The target is a GyrI-like domain-containing protein from Bacillaceae.

Target sequence: MITRNIKVKKIGELKLIGIRVVCPGDQYIIEIPKAASKLKERVHEIKDLINKQIQLGAFIAEDTTGDLDGYWVGMEVEKIEVIPPGMVSLTIPPQTYVSSFYQGTNHGIRDAYRDMHEWAEINGYARRRDLWHLEKFYRFDSGEQVEVELLDTVESK

Starting binder sequence: QLSASEQFNRFLRSKDFYAAFMSIRMDVMAYGGGDAEPLLENLAEKLRELREKVAESGGEFDEEEMEEEFERIVDDFEEELERLKQ

Modelled complex:
Amino acid sequence: MITRNIKVKKIGELKLIGIRVVCPGDQYIIEIPKAASKLKERVHEIKDLINKQIQLGAFIAEDTTGDLDGYWVGMEVEKIEVIPPGMVSLTIPPQTYVSSFYQGTNHGIRDAYRDMHEWAEINGYARRRDLWHLEKFYRFDSGEQVEVELLDTVESK
Amino acid sequence: QLSASEQFNRFLRSKDFYAAFMSIRMDVMAYGGGDAEPLLENLAEKLRELREKVAESGGEFDEEEMEEEFERIVDDFEEELERLKQ
Repeated sequence: MITRNIKVKKIGELKLIGIRVVCPGDQYIIEIPKAASKLKERVHEIKDLINKQIQLGAFIAEDTTGDLDGYWVGMEVEKIEVIPPGMVSLTIPPQTYVSSFYQGTNHGIRDAYRDMHEWAEINGYARRRDLWHLEKFYRFDSGEQVEVELLDTVESK
Repeated sequence: QLSASEQFNRFLRSKDFYAAFMSIRMDVMAYGGGDAEPLLENLAEKLRELREKVAESGGEFDEEEMEEEFERIVDDFEEELERLKQ
């Protein structure tokens, strides 16, 4: 709580078009960045974008199998009508999140997650690891400054 | 009962795993080049070696030690990537 604006948010249905990454666990660290870069190069193929400057990550934190397994890198769209070749859609239902907006170097992101998880525990919000978590990437550049929003799904009080 | 490999994959999908992924994702996207690919391959190799250590332990492993080794592997990667940016 000492370096971030941590708060509870209710977010309505989200529609994403992007790339689903499914691989052995030790390969996500390679495959997610590759998919994110590919998506960045192909953003122009996606219609009805809400904000072409914001990329999202979506995943279910506990172990999954089948169609729920993986990490999705995606762009939020108003509607899903045409899915470019090699991409998929994902619809995330309305959920309640503990939100931490982090601005700083990439090195501080791990601390931001730890602070957010501690804040949620202290304030009595139980994490829903079985539901969709979100990461929103507002800005980054070669100067090592990033603006990201970390969104852990929780039960409403 | 999960195998050692499955236990390690479960650790990698935990909160610490996603934090490390975000850091690396942001670094690679900001750098934007094929020059980072050899570093990503080395990172993957180091994580594969860590998984093998877990497998050799026969399903009994120290999660704190695993987290420390994982953090060191990621920190080494970020140091190497920083050198490429210069």

All structures and binding effects here are computed predictions, not measurements.

## Design 1: position 10

Q: The binder's Arg10, in helix 1, forms a salt bridge with the target's Asp63. Is lysine in its place good or bad for predicted binding?

A: Neither. Lysine keeps the charge but finds no steady partner, suggesting that this bridge contributes little. Arg10 stays.

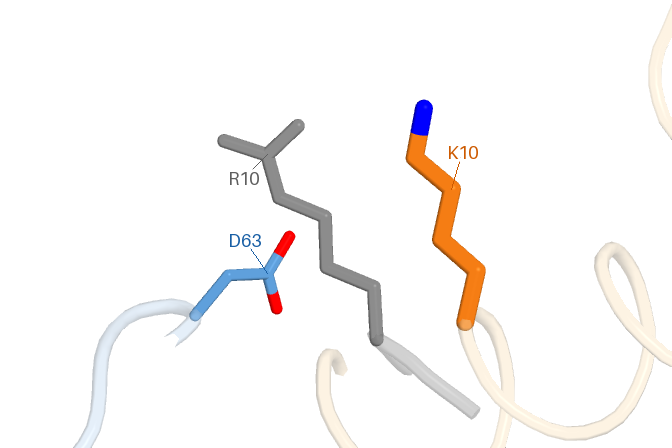
Lysine in place of Arg10 near the target's Asp63, with the old side chain gray, the new one orange and target residues blue. Dashes in these pictures mark polar contacts in a single prediction; some don't hold up in repeat predictions, and the text doesn't count them.

## Design 2: position 21

Q: The binder's Phe21, in helix 2, sits against the target's Tyr28, Ile29 and Ile32. With tyrosine here, does predicted binding outperform the best design so far?

A: No, they perform alike. The ring keeps the first two contacts and loses Ile32, while the binder's Asp16 gains a salt bridge to the target's Arg127. Gains and losses may cancel, and Phe21 stays.

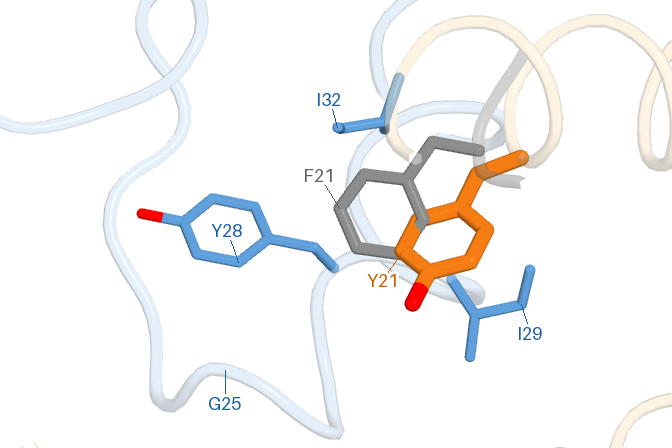
Tyrosine in place of Phe21, with the target's Tyr28, Ile29 and Ile32.

## Design 3: positions 29 and 48

Q: The binder's Met29, in helix 2, touches the target's Ala36, Lys40 and Phe140. Its Arg48, in helix 3, grazes the target's Asp26 and Gln27. Should isoleucine in place of Met29 with asparagine in place of Arg48 be avoided?

A: Yes, predicted binding drops. The binder cannot be placed with confidence, so there are no contacts to explain why. Both changes are discarded.

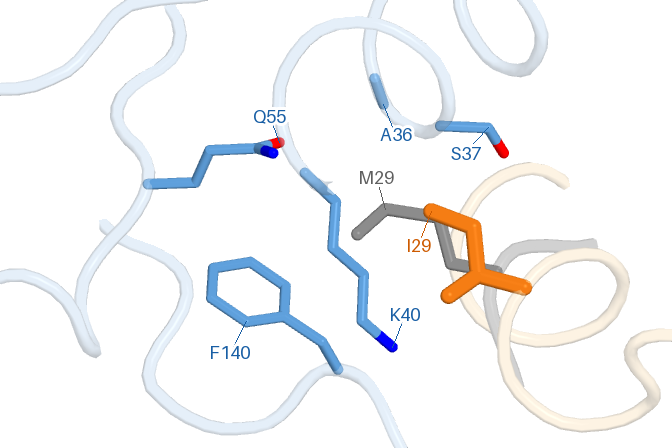
Isoleucine in place of Met29, with the target's Ala36, Lys40 and Phe140.

## Design 4: position 20

Q: The binder's Ala20, in helix 2, only just reaches the target's Arg110. Which direction does predicted binding move with glutamate in its place?

A: Upward. The longer, negative side chain lies against Arg110 and forms a salt bridge, the likely source of the gain, although the binder's Glu71 loses its own bridge to that arginine. Glu20 is kept.

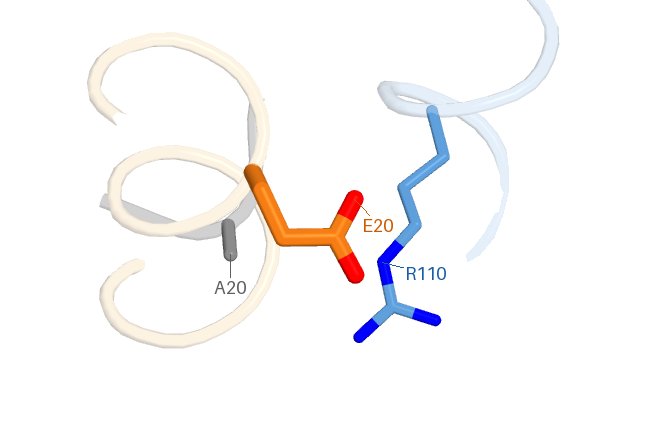
Glutamate in place of Ala20, with the target's Arg110.

## Design 5: position 18

Q: The binder's Tyr18, in helix 2, nestles among the target's Tyr28, Ile32, Phe59 and Tyr71 and hydrogen-bonds to the backbone of Gly70. How does phenylalanine here stack up against the best design so far?

A: Ahead of it in predicted binding. The hydrogen bond goes, but the ring keeps all four neighbors and rests against Gly70. This largely hydrophobic pocket probably prefers a ring without a hydroxyl. Phe18 is kept.

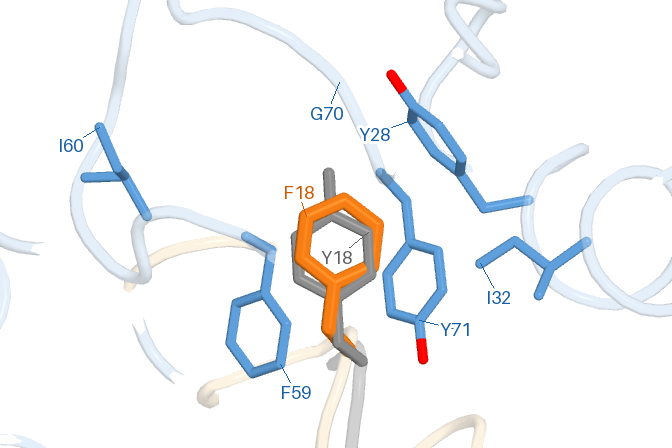
Phenylalanine in place of Tyr18, with the target's Tyr28, Ile32, Phe59, Gly70 and Tyr71.

## Design 6: positions 6, 23 and 29

Q: The binder's Glu6, in helix 1, has no steady contact. Its Ser23 touches the target's Ile109 and hydrogen-bonds to the backbone of Arg110, and its Met29 touches the target's Phe140. Is predicted binding gained or reduced with glutamine in place of Glu6, alanine in place of Ser23 and aspartate in place of Met29?

A: Gained. The binder shifts, bringing Ala23 against the target's Asn106 and Val146. Gln6 only brushes the target, and Asp29 has no lasting contact. The new seating may explain the gain, but no single change can take credit. All three are kept.

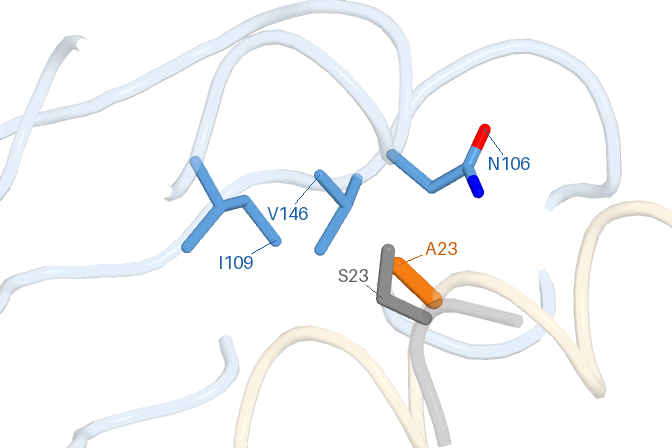
Alanine in place of Ser23, with the target's Asn106, Ile109 and Val146 and the old binder laid onto the new pose.

## Design 7: position 24

Q: The binder's Ile24, in helix 2, leans on the target's Ile29. Is threonine in its place good or bad for predicted binding?

A: Very bad. Threonine still reaches Ile29, but the binder shifts and its Asn9 loses a hydrogen bond to the target's Asp69. The larger, nonpolar isoleucine may help hold the pose, and it stays.

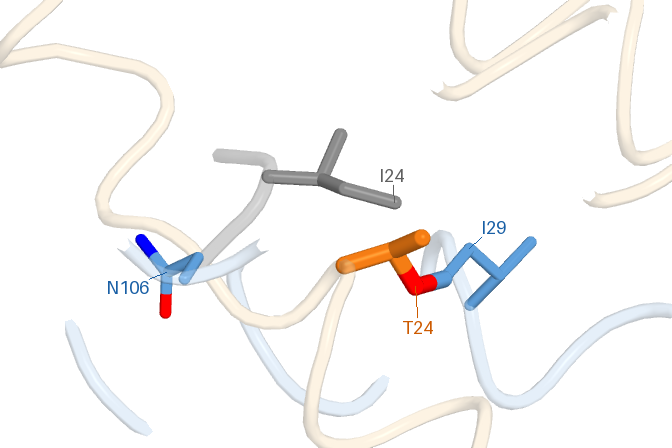
Threonine in place of Ile24, with the target's Ile29 and Asn106.

## Design 8: position 22

Q: The binder's Met22, in helix 2, fits among the target's Ile32, Pro33, Ala36, Phe137 and Phe140. With histidine here, does predicted binding outperform the best design so far?

A: No, it underperforms badly. Histidine trades the target's Pro33 and Ala36 for Tyr71 and Val73. Burying a rigid, polar ring among oily side chains is probably costly. Met22 stays.

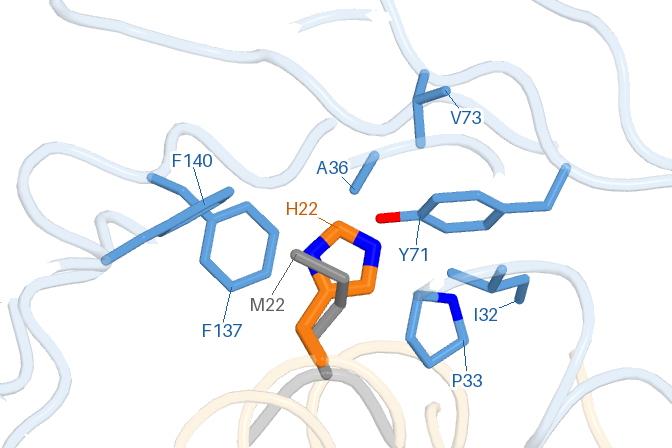
Histidine in place of Met22, with the target's Ile32, Pro33, Ala36, Tyr71, Val73, Phe137 and Phe140.

## Design 9: position 71

Q: The binder's Glu71, in helix 4, lies against the target's Arg110. Should arginine in its place be avoided?

A: Yes, predicted binding drops. The contact remains, but it now puts two positive charges side by side, where they likely repel. The change is discarded.

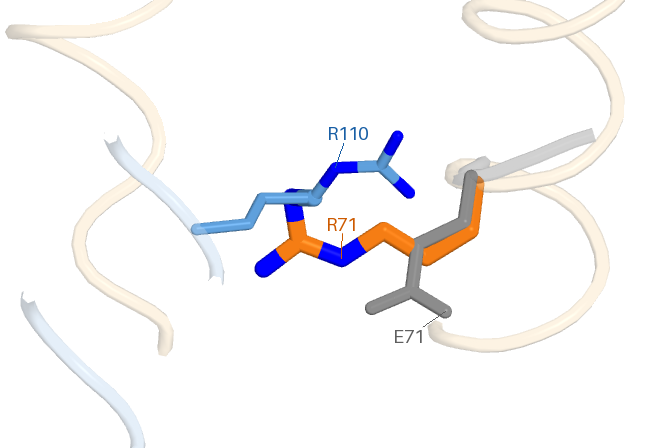
Arginine in place of Glu71, with the target's Arg110.

## Design 10: positions 13, 18 and 47

Q: The binder's Arg13, in helix 1, touches the target's Phe59 and Ala61 and pairs with Asp69. Its Phe18 fills the aromatic pocket, and its Leu47, in helix 3, meets the target's Asp26. Which direction does predicted binding move with tryptophan in place of Arg13, valine in place of Phe18 and proline in place of Leu47?

A: Sharply downward. Tryptophan adds aromatic contacts but gives up the salt bridge, and valine reaches only the target's Tyr71. Proline still touches Asp26 but may distort its helix. Any of these could be responsible, and none is kept.

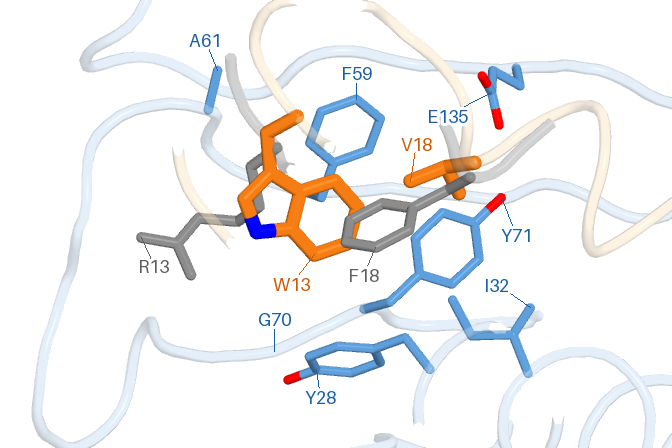
Tryptophan in place of Arg13 and valine in place of Phe18, with the target's Tyr28, Ile32, Phe59, Ala61 and Tyr71.

## Design 11: position 48

Q: The binder's Arg48 now rests against the target's Asp26. How does asparagine here, on its own, stack up against the best design so far?

A: Behind it in predicted binding. Asparagine still touches Asp26, so the contacts offer little explanation. Losing a positive charge near that acid is a plausible cause. Arg48 stays.

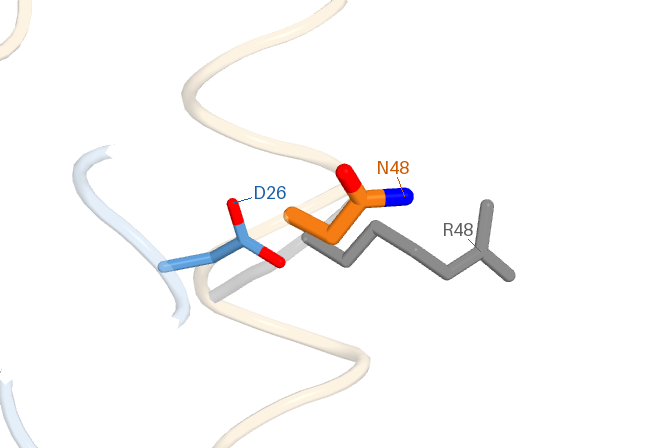
Asparagine in place of Arg48, with the target's Asp26.

## Design 12: positions 26 and 48

Q: The binder's Met26, in helix 2, touches the target's Phe140 and Val146, and its Arg48 touches the target's Asp26. Is predicted binding gained or reduced with phenylalanine in place of Met26 and glutamine in place of Arg48?

A: Greatly reduced. Phenylalanine loses Val146, perhaps being too rigid for the site. Glutamine keeps the Asp26 contact but again removes the charge. The two effects cannot be separated, and both changes are discarded.

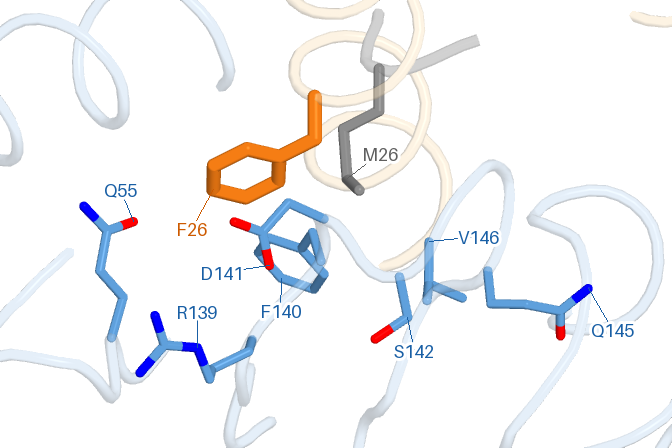
Phenylalanine in place of Met26, with the target's Phe140 and Val146.

## Design 13: positions 20, 30 and 71

Q: The binder's Glu20 and Glu71 both touch the target's Arg110, Glu20 through a salt bridge. Its Ala30, in helix 2, skims the target's Gly143. Are aspartate in place of Glu20, proline in place of Ala30 and phenylalanine in place of Glu71 together good or bad for predicted binding?

A: Very bad. The binder shifts, and none of the three holds a contact. Aspartate may be too short, phenylalanine offers no charge, and proline could strain the helix, but the blame cannot be divided. None is kept.

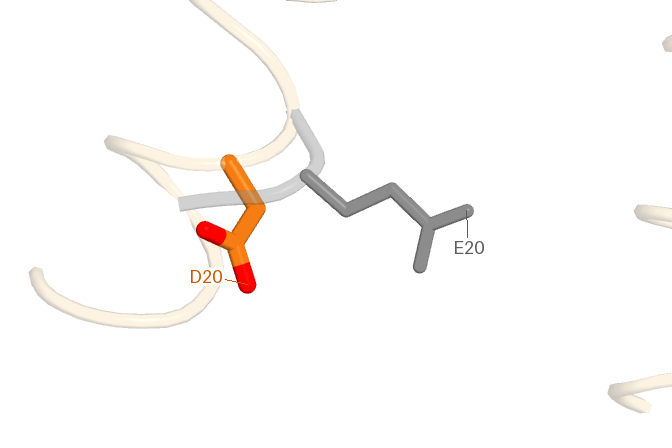
Aspartate in place of Glu20, with the old binder laid onto the new pose and no target residue close enough to draw.

## Design 14: positions 71 and 74

Q: In binder helix 4, Glu71 touches the target's Arg110 and Val74 hardly reaches it. With aspartate in place of Glu71 and methionine in place of Val74, does predicted binding outperform the best design so far?

A: Yes, it outperforms. Asp71 forms salt bridges with the target's Arg110 and Arg114, while the longer Met74 lies against Arg110. Charge pairing and closer packing could both contribute. Both changes are kept.

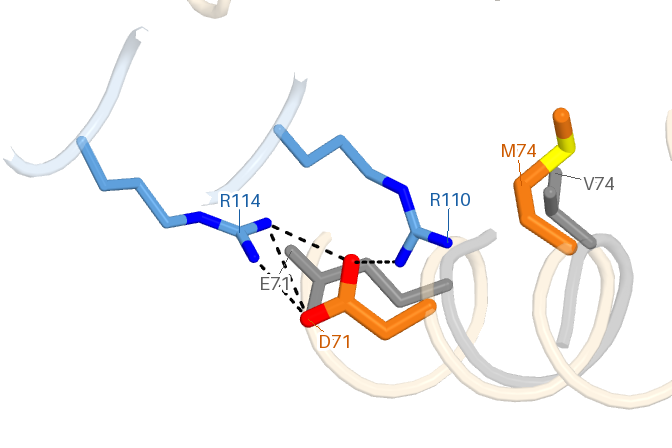
Aspartate in place of Glu71 and methionine in place of Val74, with the target's Arg110 and Arg114.

## Design 15: position 8

Q: The binder's Phe8, in helix 1, covers the target's Gly25. Should leucine in its place be avoided?

A: Yes, predicted binding drops. Leucine keeps Gly25 and adds the target's Asp26, so its contacts do not explain the loss. A flat ring may sit better over glycine. Phe8 stays.

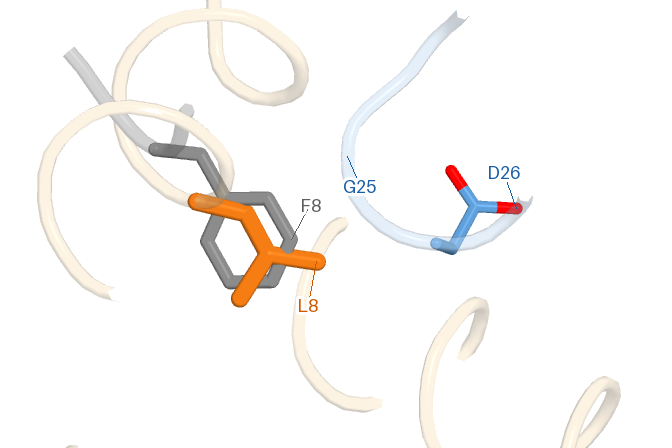
Leucine in place of Phe8, with the target's Gly25 and Asp26.

## Design 16: positions 13 and 70

Q: The binder's Arg13 touches the target's Phe59, hydrogen-bonds to the backbone of Ile60 and Ala61, and pairs with Asp69. Its Phe70, in helix 4, touches the target's Arg110. Which direction does predicted binding move with lysine in place of Arg13 and tyrosine in place of Phe70?

A: Upward. Lysine keeps the packing and salt bridge without the backbone hydrogen bonds, and tyrosine stays against Arg110. The binder's Asp16 newly touches the target's His117, but the contacts give no clear reason for the gain. Both changes are kept.

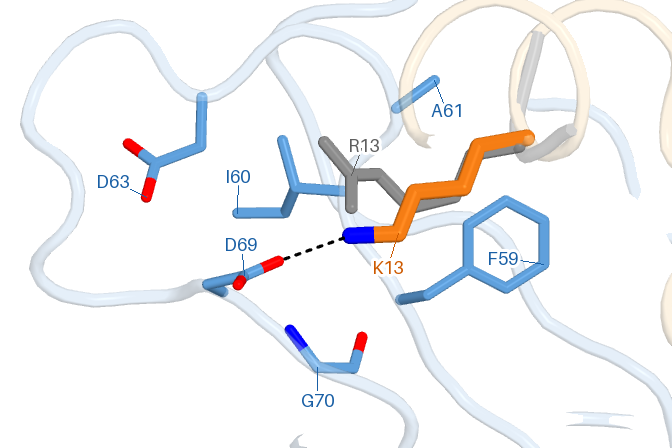
Lysine in place of Arg13, with the target's Phe59, Ile60, Ala61 and Asp69.

## What this target wants

Design 16 is the best overall, with a confidently modelled interface and far better predicted binding than the start.

Final binder sequence: QLSASQQFNRFLKSKDFFAEFMAIRMDVDAYGGGDAEPLLENLAEKLRELREKVAESGGEFDEEEMEEEYDRIMDDFEEELERLKQ

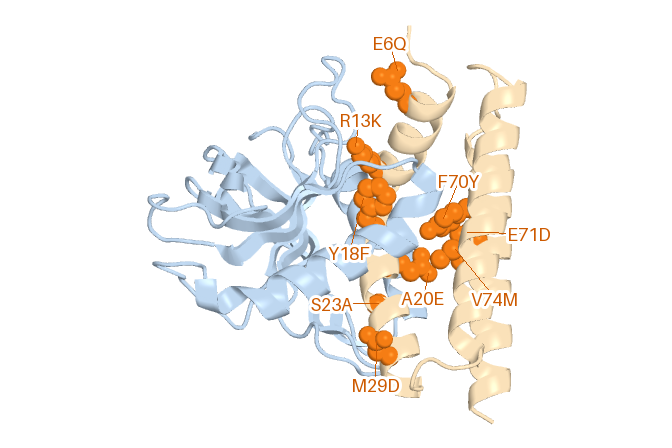
The final complex, with the target pale blue, the binder pale orange and side chains that differ from the start as orange spheres.

The predictions favor a hydrophobic core on binder helix 2: phenylalanine at 18 in the target's aromatic pocket, an aromatic ring at 21, methionine at 22 and isoleucine at 24. Methionine at 26 also looks worth keeping, though it was never changed alone.

Around that core, they favor complementary charges. The target's Arg110 is met by the binder's Glu20 and Asp71, with Tyr70 and Met74 packed alongside. The binder's Lys13 pairs with the target's Asp69, and its Arg48 lies against the target's Asp26. Its Phe8 covers the target's Gly25.

They argue against polar replacements at binder positions 22 and 24, a positive charge at 71, losing the charge at 48 and leucine at 8. Helix prolines appear only in combinations predicted to bind far worse, so they are suspect, though never tested alone.